Substitutions in an antibody Fv directed at a DUF2267 domain-containing protein

The target is a DUF2267 domain-containing protein from Actinomycetes: MDEREFYRTAAQRAGLSREEAADLSWATLQVLAARMSDGEARDLARALPDGLAEPVRAGRTRRQKRYGLIEVEQQVSERIGLTQQEVHEGIRAVLTTLRDIVPDQVFTEAMGQLPGEFRTLVEETA

The starting Fv, with heavy (H:) and light (L:) chains each numbered sequentially and target residues left unprefixed: VH: EVQLVESGGGLVQPGGSLRLSCAASGFTSRYYWTHWVRQAPGKGLEWVARINEYLGTTRYADSVKGRFTISADTSKNTAYLQMNSLRAEDTAVYYCSRTDPYTPNTFEVWGQGTLVTVSS VL: DIQMTQSPSSLSASVGDRVTITCRASQDIYNNLAWYQQKPGKAPKLLIYSADKLQSGVPSRFSGSRSGTDFTLTISSLQPEDFATYYCQQYYSRHLTFGQGTKVEIK

In silico complex, binder last:
Amino acid sequence: MDEREFYRTAAQRAGLSREEAADLSWATLQVLAARMSDGEARDLARALPDGLAEPVRAGRTRRQKRYGLIEVEQQVSERIGLTQQEVHEGIRAVLTTLRDIVPDQVFTEAMGQLPGEFRTLVEETA
Amino acid sequence: EVQLVESGGGLVQPGGSLRLSCAASGFTSRYYWTHWVRQAPGKGLEWVARINEYLGTTRYADSVKGRFTISADTSKNTAYLQMNSLRAEDTAVYYCSRTDPYTPNTFEVWGQGTLVTVSS
Amino acid sequence: DIQMTQSPSSLSASVGDRVTITCRASQDIYNNLAWYQQKPGKAPKLLIYSADKLQSGVPSRFSGSRSGTDFTLTISSLQPEDFATYYCQQYYSRHLTFGQGTKVEIK
Repeated sequence: MDEREFYRTAAQRAGLSREEAADLSWATLQVLAARMSDGEARDLARALPDGLAEPVRAGRTRRQKRYGLIEVEQQVSERIGLTQQEVHEGIRAVLTTLRDIVPDQVFTEAMGQLPGEFRTLVEETA
Repeated sequence: EVQLVESGGGLVQPGGSLRLSCAASGFTSRYYWTHWVRQAPGKGLEWVARINEYLGTTRYADSVKGRFTISADTSKNTAYLQMNSLRAEDTAVYYCSRTDPYTPNTFEVWGQGTLVTVSS
Repeated sequence: DIQMTQSPSSLSASVGDRVTITCRASQDIYNNLAWYQQKPGKAPKLLIYSADKLQSGVPSRFSGSRSGTDFTLTISSLQPEDFATYYCQQYYSRHLTFGQGTKVEIK
């Protein structure tokens, strides 16, 4: 799945336009990469098509951030100009689409870097 | 250091077209957004459009949607605003601003502006 | 679109005065507000972002604050170079909008 197919799938799941889903996907991956260790962000980027790996690389930090889901939603909302509720649904869409395209071990390790509320978000049905 | 230079403004009749350019230099990241913001003579600031230069995604103010098209050529480090079906109310100084993906909607870097006059 | 209403539209003040400019959003925008200064014939300059964070290189006499949907720019001791027009700008919604501007004239 290339990044265009990724954005289309995320758009359908989030109820957003494809362009909105592309901006949301970039911002989400960038913000989440800062919440992971540098090594886990690198491993995630290696498992992704180039267009999805770029935001992960751009978000990598030597100092891992410690924010939860609400803070991630606020940062994404501020960057792309969508409401926090739209971003909530959008992050679910991005994470579930990411689960579909990366190896199970890579996804599980990336989610293990995040607070449990992110796993709960992904496990909830729409 | 960092610099933005707008060009392409001028006098045009209603219904006409112009293409504005925003040439960037001195920037080290490749993940920029570019916005156009205009100011009618003696009036305030109005956001017009923006492009995520990496993804190619766009947004437009309702006042210009369908008439203006924002684009970018990353190989030339230049963004463009194609303005069609121009109206008298489009008369303004047009500024571009290039923004960082962490703070893409706050305008830290501006060009000097280019004047567009739409008059019979 | 989110409307940003600035007040006053203009004011006159003396050097050393404390100046306060207010911007009201038509709905909740959280802290997604910036303040700009514009001098005649020049492009705007970013002063404040995230409602209360001072941009690098901006003098500390400038400060921002938020109370609900009301935002305030304060100049604690007005200087001659602060003669300008000031704009607020929201960046919460899909369409960015500015306030109408406040012209500060120095007596």

Every structure and every effect on binding described here comes from computation, not experiment.

1. For L:tyrosine 30 to aspartate, the model predicts greatly impaired binding. L:Tyr30, in CDR-L1, only grazes Gln84, yet the variant cannot be placed on the target with confidence. So slight a contact hardly explains the loss. The new negative charge may be unwelcome against a surface rich in acidic residues. The starting Fv remains the working design.

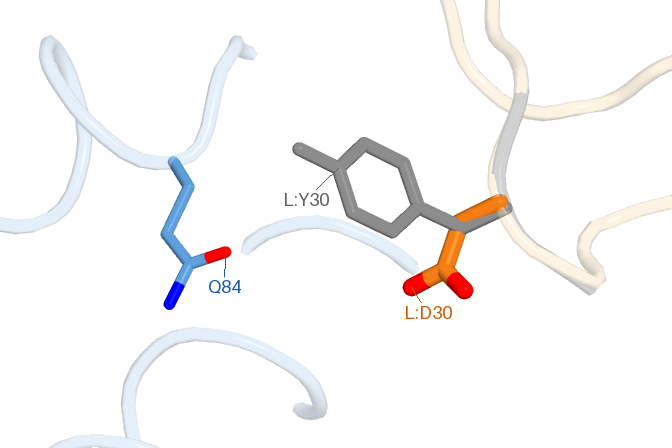
L:tyrosine 30 to aspartate is overlaid on the earlier pose near Gln84, with the old side chain gray, the new one orange and the target's residues blue. In every panel, a dashed line is a polar contact in that particular model; the description keeps to bonds found in a majority of the models.

2. Against the working design, H:asparagine 52 to aspartate is predicted to make a much poorer binder. H:Asn52, in CDR-H2, hydrogen-bonds to Asp23 on a target helix, and the variant has no dependable pose. An amide can donate a hydrogen bond to a carboxylate, whereas a second carboxylate would probably repel it. The substitution is discarded.

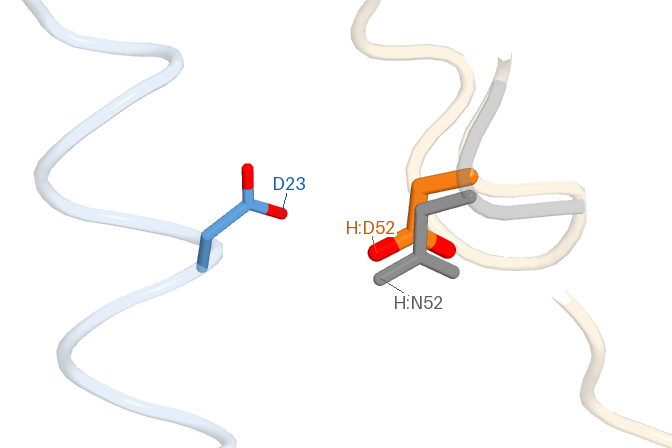
H:asparagine 52 to aspartate is overlaid on the earlier pose beside Asp23.

3. Together, H:tyrosine 54 to phenylalanine and H:threonine 57 to serine push predicted binding downward. Both lie in CDR-H2. Phenylalanine rests against Trp26 and Glu54, as tyrosine does. Serine keeps threonine's contact with Glu19 and its hydrogen bond to Asp23, but no longer packs against Asp23. Elsewhere, L:Tyr91 gains a hydrogen bond to Glu78. The missing methyl group may loosen the fit, although neither substitution is tested alone. Neither is kept.

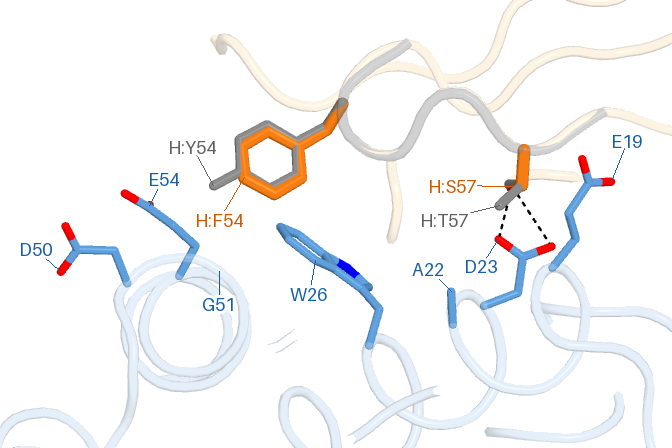
H:tyrosine 54 to phenylalanine and H:threonine 57 to serine are shown with Glu19, Asp23, Trp26 and Glu54.

4. With L:tyrosine 91 to serine, the modelled complex seems far more loosely bound. The ring of L:Tyr91, in CDR-L3, lies against Glu78, and the serine variant finds no reliable placement. Serine retains a hydroxyl but probably lacks the reach and bulk to cover this glutamate. Tyrosine stays.

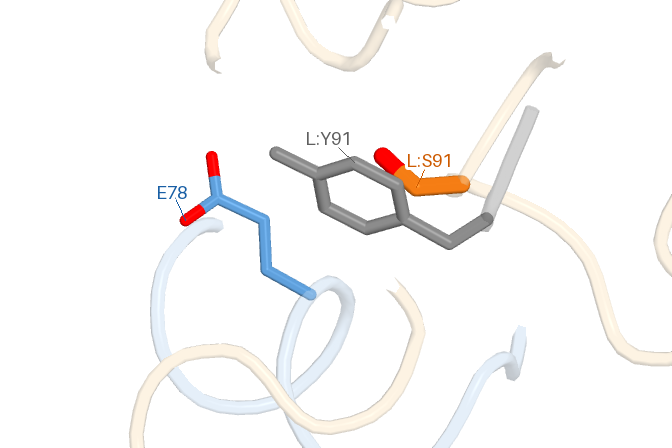
L:tyrosine 91 to serine is shown beside Glu78.

5. The variant carrying L:arginine 94 to methionine is predicted to bind much less tightly than the working design. L:Arg94, in CDR-L3, forms salt bridges with Glu20 and Glu86, leans on Leu82, and hydrogen-bonds backbone to backbone with Gly81. The variant's pose is uncertain. Methionine is long and flexible but neutral, so it presumably leaves the glutamates without a partner. It is not retained.

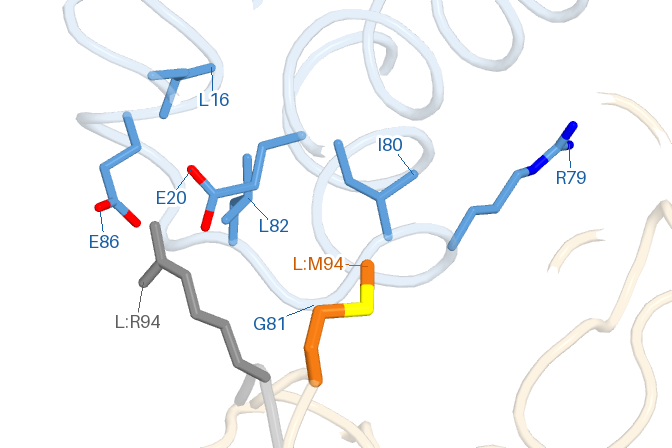
L:arginine 94 to methionine is overlaid on the earlier pose among Glu20, Gly81, Leu82 and Glu86.

6. The model suggests that H:arginine 30 to serine, combined with H:tryptophan 33 to phenylalanine, hinders recognition of the target. In CDR-H1, H:Arg30 makes a salt bridge with Glu54, while H:Trp33 just brushes Asp23 and Arg79. No trustworthy pose emerges for the variant. Serine cannot supply the charge pairing, but this variant alone cannot apportion the loss. The working design is unchanged.

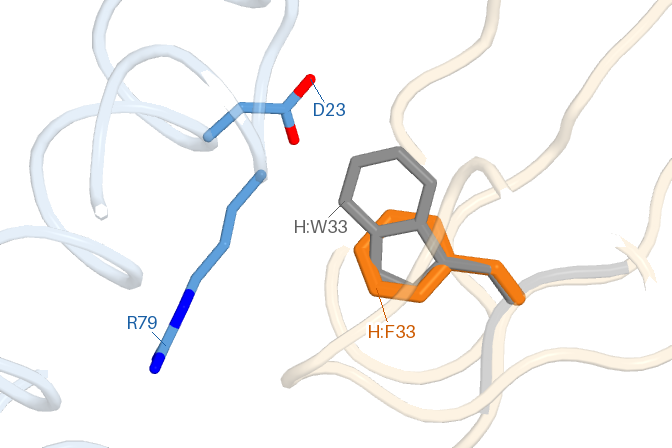
H:tryptophan 33 to phenylalanine, one substitution of this pair, is shown with Asp23 and Arg79.

7. For H:tryptophan 33 to phenylalanine alone, the model also predicts impaired binding. The smaller ring makes no consistent contact in place of tryptophan's light touch on Asp23 and Arg79, and a new salt bridge from H:Arg59 to Asp23 does not compensate. The larger indole may fill space or support neighboring loops. Because this substitution is costly by itself, the preceding loss cannot simply be assigned to H:Ser30. Tryptophan stays.

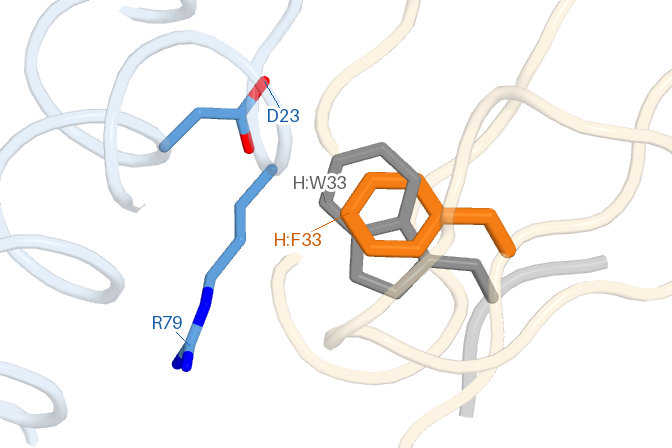
H:tryptophan 33 to phenylalanine is shown on its own with Asp23 and Arg79.

8. H:leucine 55 to methionine is predicted to leave the Fv a far poorer binder. H:Leu55, in CDR-H2, nestles against Ala22 and Trp26, whereas the variant's position on the target is unresolved. Both side chains are hydrophobic, so the compact, branched shape of leucine may be what suits this patch of helix. Leucine is kept.

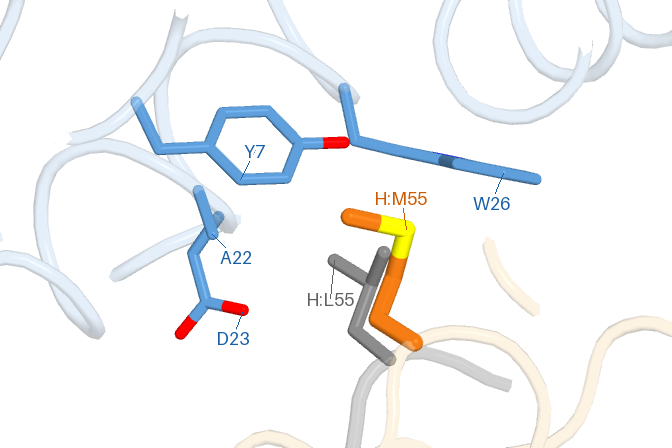
H:leucine 55 to methionine is shown with Tyr7, Ala22, Asp23 and Trp26.

9. H:tyrosine 31 to threonine, together with H:arginine 59 to glutamine, pushes predicted binding sharply downward. H:Tyr31, in CDR-H1, packs against Trp26 and Ala58 and hydrogen-bonds to Glu54. H:Arg59, in CDR-H2, hydrogen-bonds to the backbone of Ile80. The variant yields no convincing pose. Both replacements are shorter, and one removes a positive charge, so either could be responsible. Both are dropped.

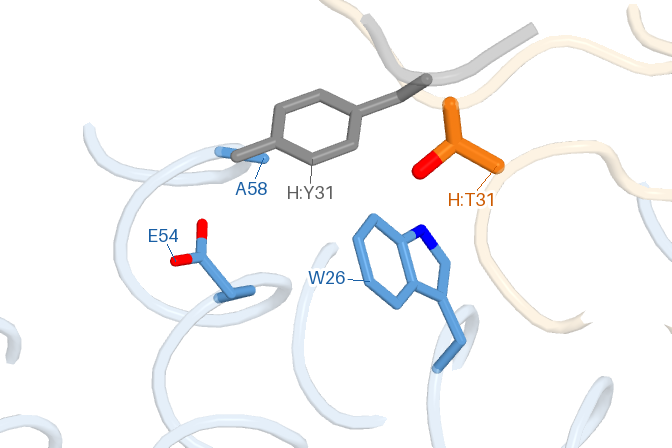
H:tyrosine 31 to threonine is overlaid on the earlier pose with Trp26, Glu54 and Ala58.

10. With L:arginine 94 to phenylalanine, the modelled complex seems much more loosely bound. Again there is no reliable pose. A ring might cover Leu82 but cannot form salt bridges with Glu20 and Glu86. The matching result with methionine suggests that hydrophobic bulk cannot replace positive charge here. Arginine stays.

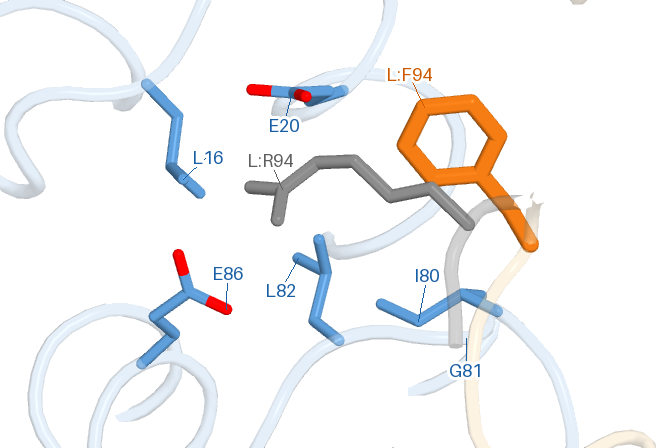
L:arginine 94 to phenylalanine is overlaid on the earlier pose among Glu20, Gly81, Leu82 and Glu86.

11. The variant with L:tyrosine 30 to asparagine and L:asparagine 31 to isoleucine is predicted to bind more tightly than the working design. Position 30 trades a glancing contact with Gln84 for one with Gln74, and position 31 has no steady contact before or after. These contacts do not explain the gain, and the credit cannot be divided. The contrast with variant 1 does fit the idea that aspartate's charge is the difficulty at position 30. Both substitutions enter the working design.

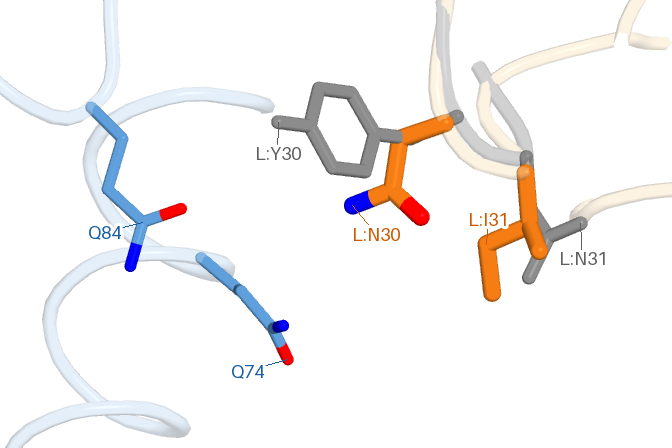
L:tyrosine 30 to asparagine and L:asparagine 31 to isoleucine are shown with Gln74 and Gln84.

12. The model suggests that H:tyrosine 102 to glutamine greatly enhances recognition of the target. In CDR-H3, tyrosine packs against Gln30 and Arg79 and hydrogen-bonds to the backbone of Ala58. Glutamine keeps only the packing against Arg79, so the contacts do not account for the gain. Possibly a slimmer, more flexible side chain lets the loop settle better. The substitution is carried forward.

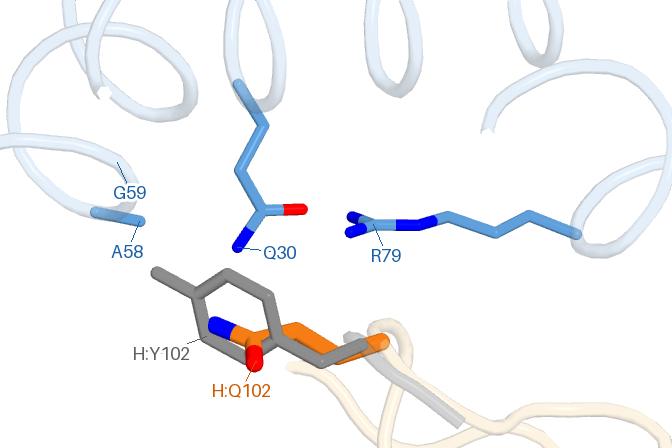
H:tyrosine 102 to glutamine is shown with Gln30, Ala58 and Arg79.

13. For H:asparagine 105 to leucine, the model predicts improved binding. This CDR-H3 position exchanges hydrogen bonds to the backbone of Glu78 and Arg79 for packing against Arg79 and Ile80. The light chain also engages further: L:Ile31 meets Gln74, L:Asn32 hydrogen-bonds to Ser77, and L:Ser50 hydrogen-bonds to Glu78. Leucine probably suits the nonpolar surface of Ile80 and the arginine stem, and may seat the Fv more snugly along this helix. It joins the working design.

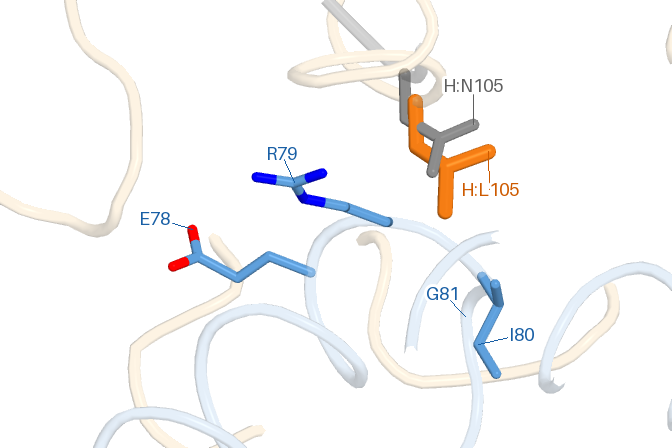
H:asparagine 105 to leucine is shown with Glu78, Arg79 and Ile80.

14. H:tyrosine 31 to phenylalanine, with L:tyrosine 92 to phenylalanine, is predicted to make a much poorer binder. H:Phe31 still packs against Trp26 and touches Glu54, but the hydrogen bond to Glu54 is gone. In CDR-L3, L:Phe92 stays against Thr83 but loses the hydrogen bond to the Gln84 backbone. Glu78 also loses its packing with L:Asn32 and its hydrogen bond from L:Tyr91. The missing hydroxyls are the likely cause, though their separate contributions are unknown. Both tyrosines stay.

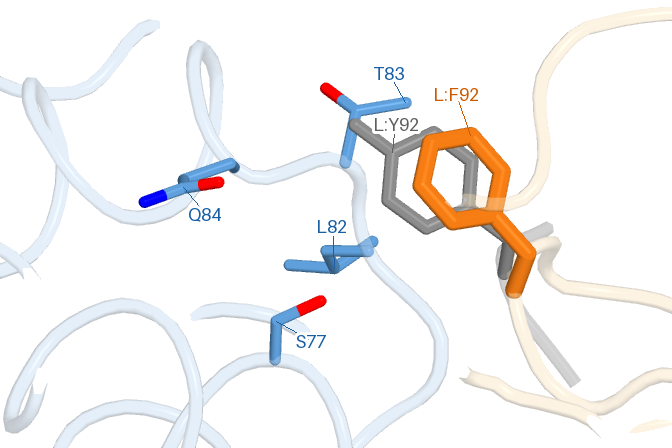
L:tyrosine 92 to phenylalanine is shown with Ser77, Leu82, Thr83 and Gln84.

The best design overall is variant 13, which carries L:Asn30, L:Ile31, H:Gln102 and H:Leu105. It has a confidently modelled interface and is predicted to bind far better than the starting Fv.

Its sequence is: VH: EVQLVESGGGLVQPGGSLRLSCAASGFTSRYYWTHWVRQAPGKGLEWVARINEYLGTTRYADSVKGRFTISADTSKNTAYLQMNSLRAEDTAVYYCSRTDPQTPLTFEVWGQGTLVTVSS VL: DIQMTQSPSSLSASVGDRVTITCRASQDININLAWYQQKPGKAPKLLIYSADKLQSGVPSRFSGSRSGTDFTLTISSLQPEDFATYYCQQYYSRHLTFGQGTKVEIK

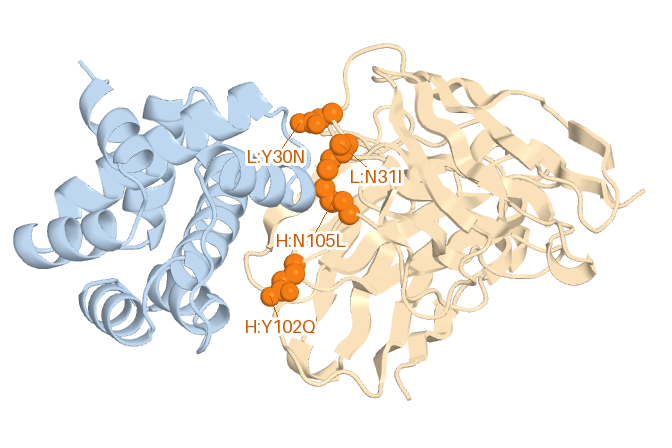
The final complex is shown with the target pale blue, the binder pale orange and the side chains that differ from the start as orange spheres.

The predictions favor a binder that meets this target's acidic residues with positive charges and hydrogen-bond donors. L:Arg94 pairs with Glu20 and Glu86, and H:Arg30 with Glu54. Asp23 is held by H:Arg50, H:Asn52 and H:Thr57. Tyrosines are favored at H:31, L:91 and L:92, where they combine packing with hydrogen bonds to Glu54, Glu78 and the Gln84 backbone, respectively.

Elsewhere, shape appears to matter. The models prefer leucine at H:55 by Ala22, tryptophan at H:33 by Asp23, and glutamine at H:102 and leucine at H:105 around Arg79 and Ile80. L:Asn30 and L:Ile31 are favored as a pair near Gln74, and in the final model L:Asn30 hydrogen-bonds to Gln74 and Gln84.

The predictions argue against aspartate at L:30 or H:52, hydrophobic replacements for L:Arg94, methionine at H:55, smaller side chains at H:33 or L:91, and removing the hydroxyls of H:Tyr31 and L:Tyr92 together.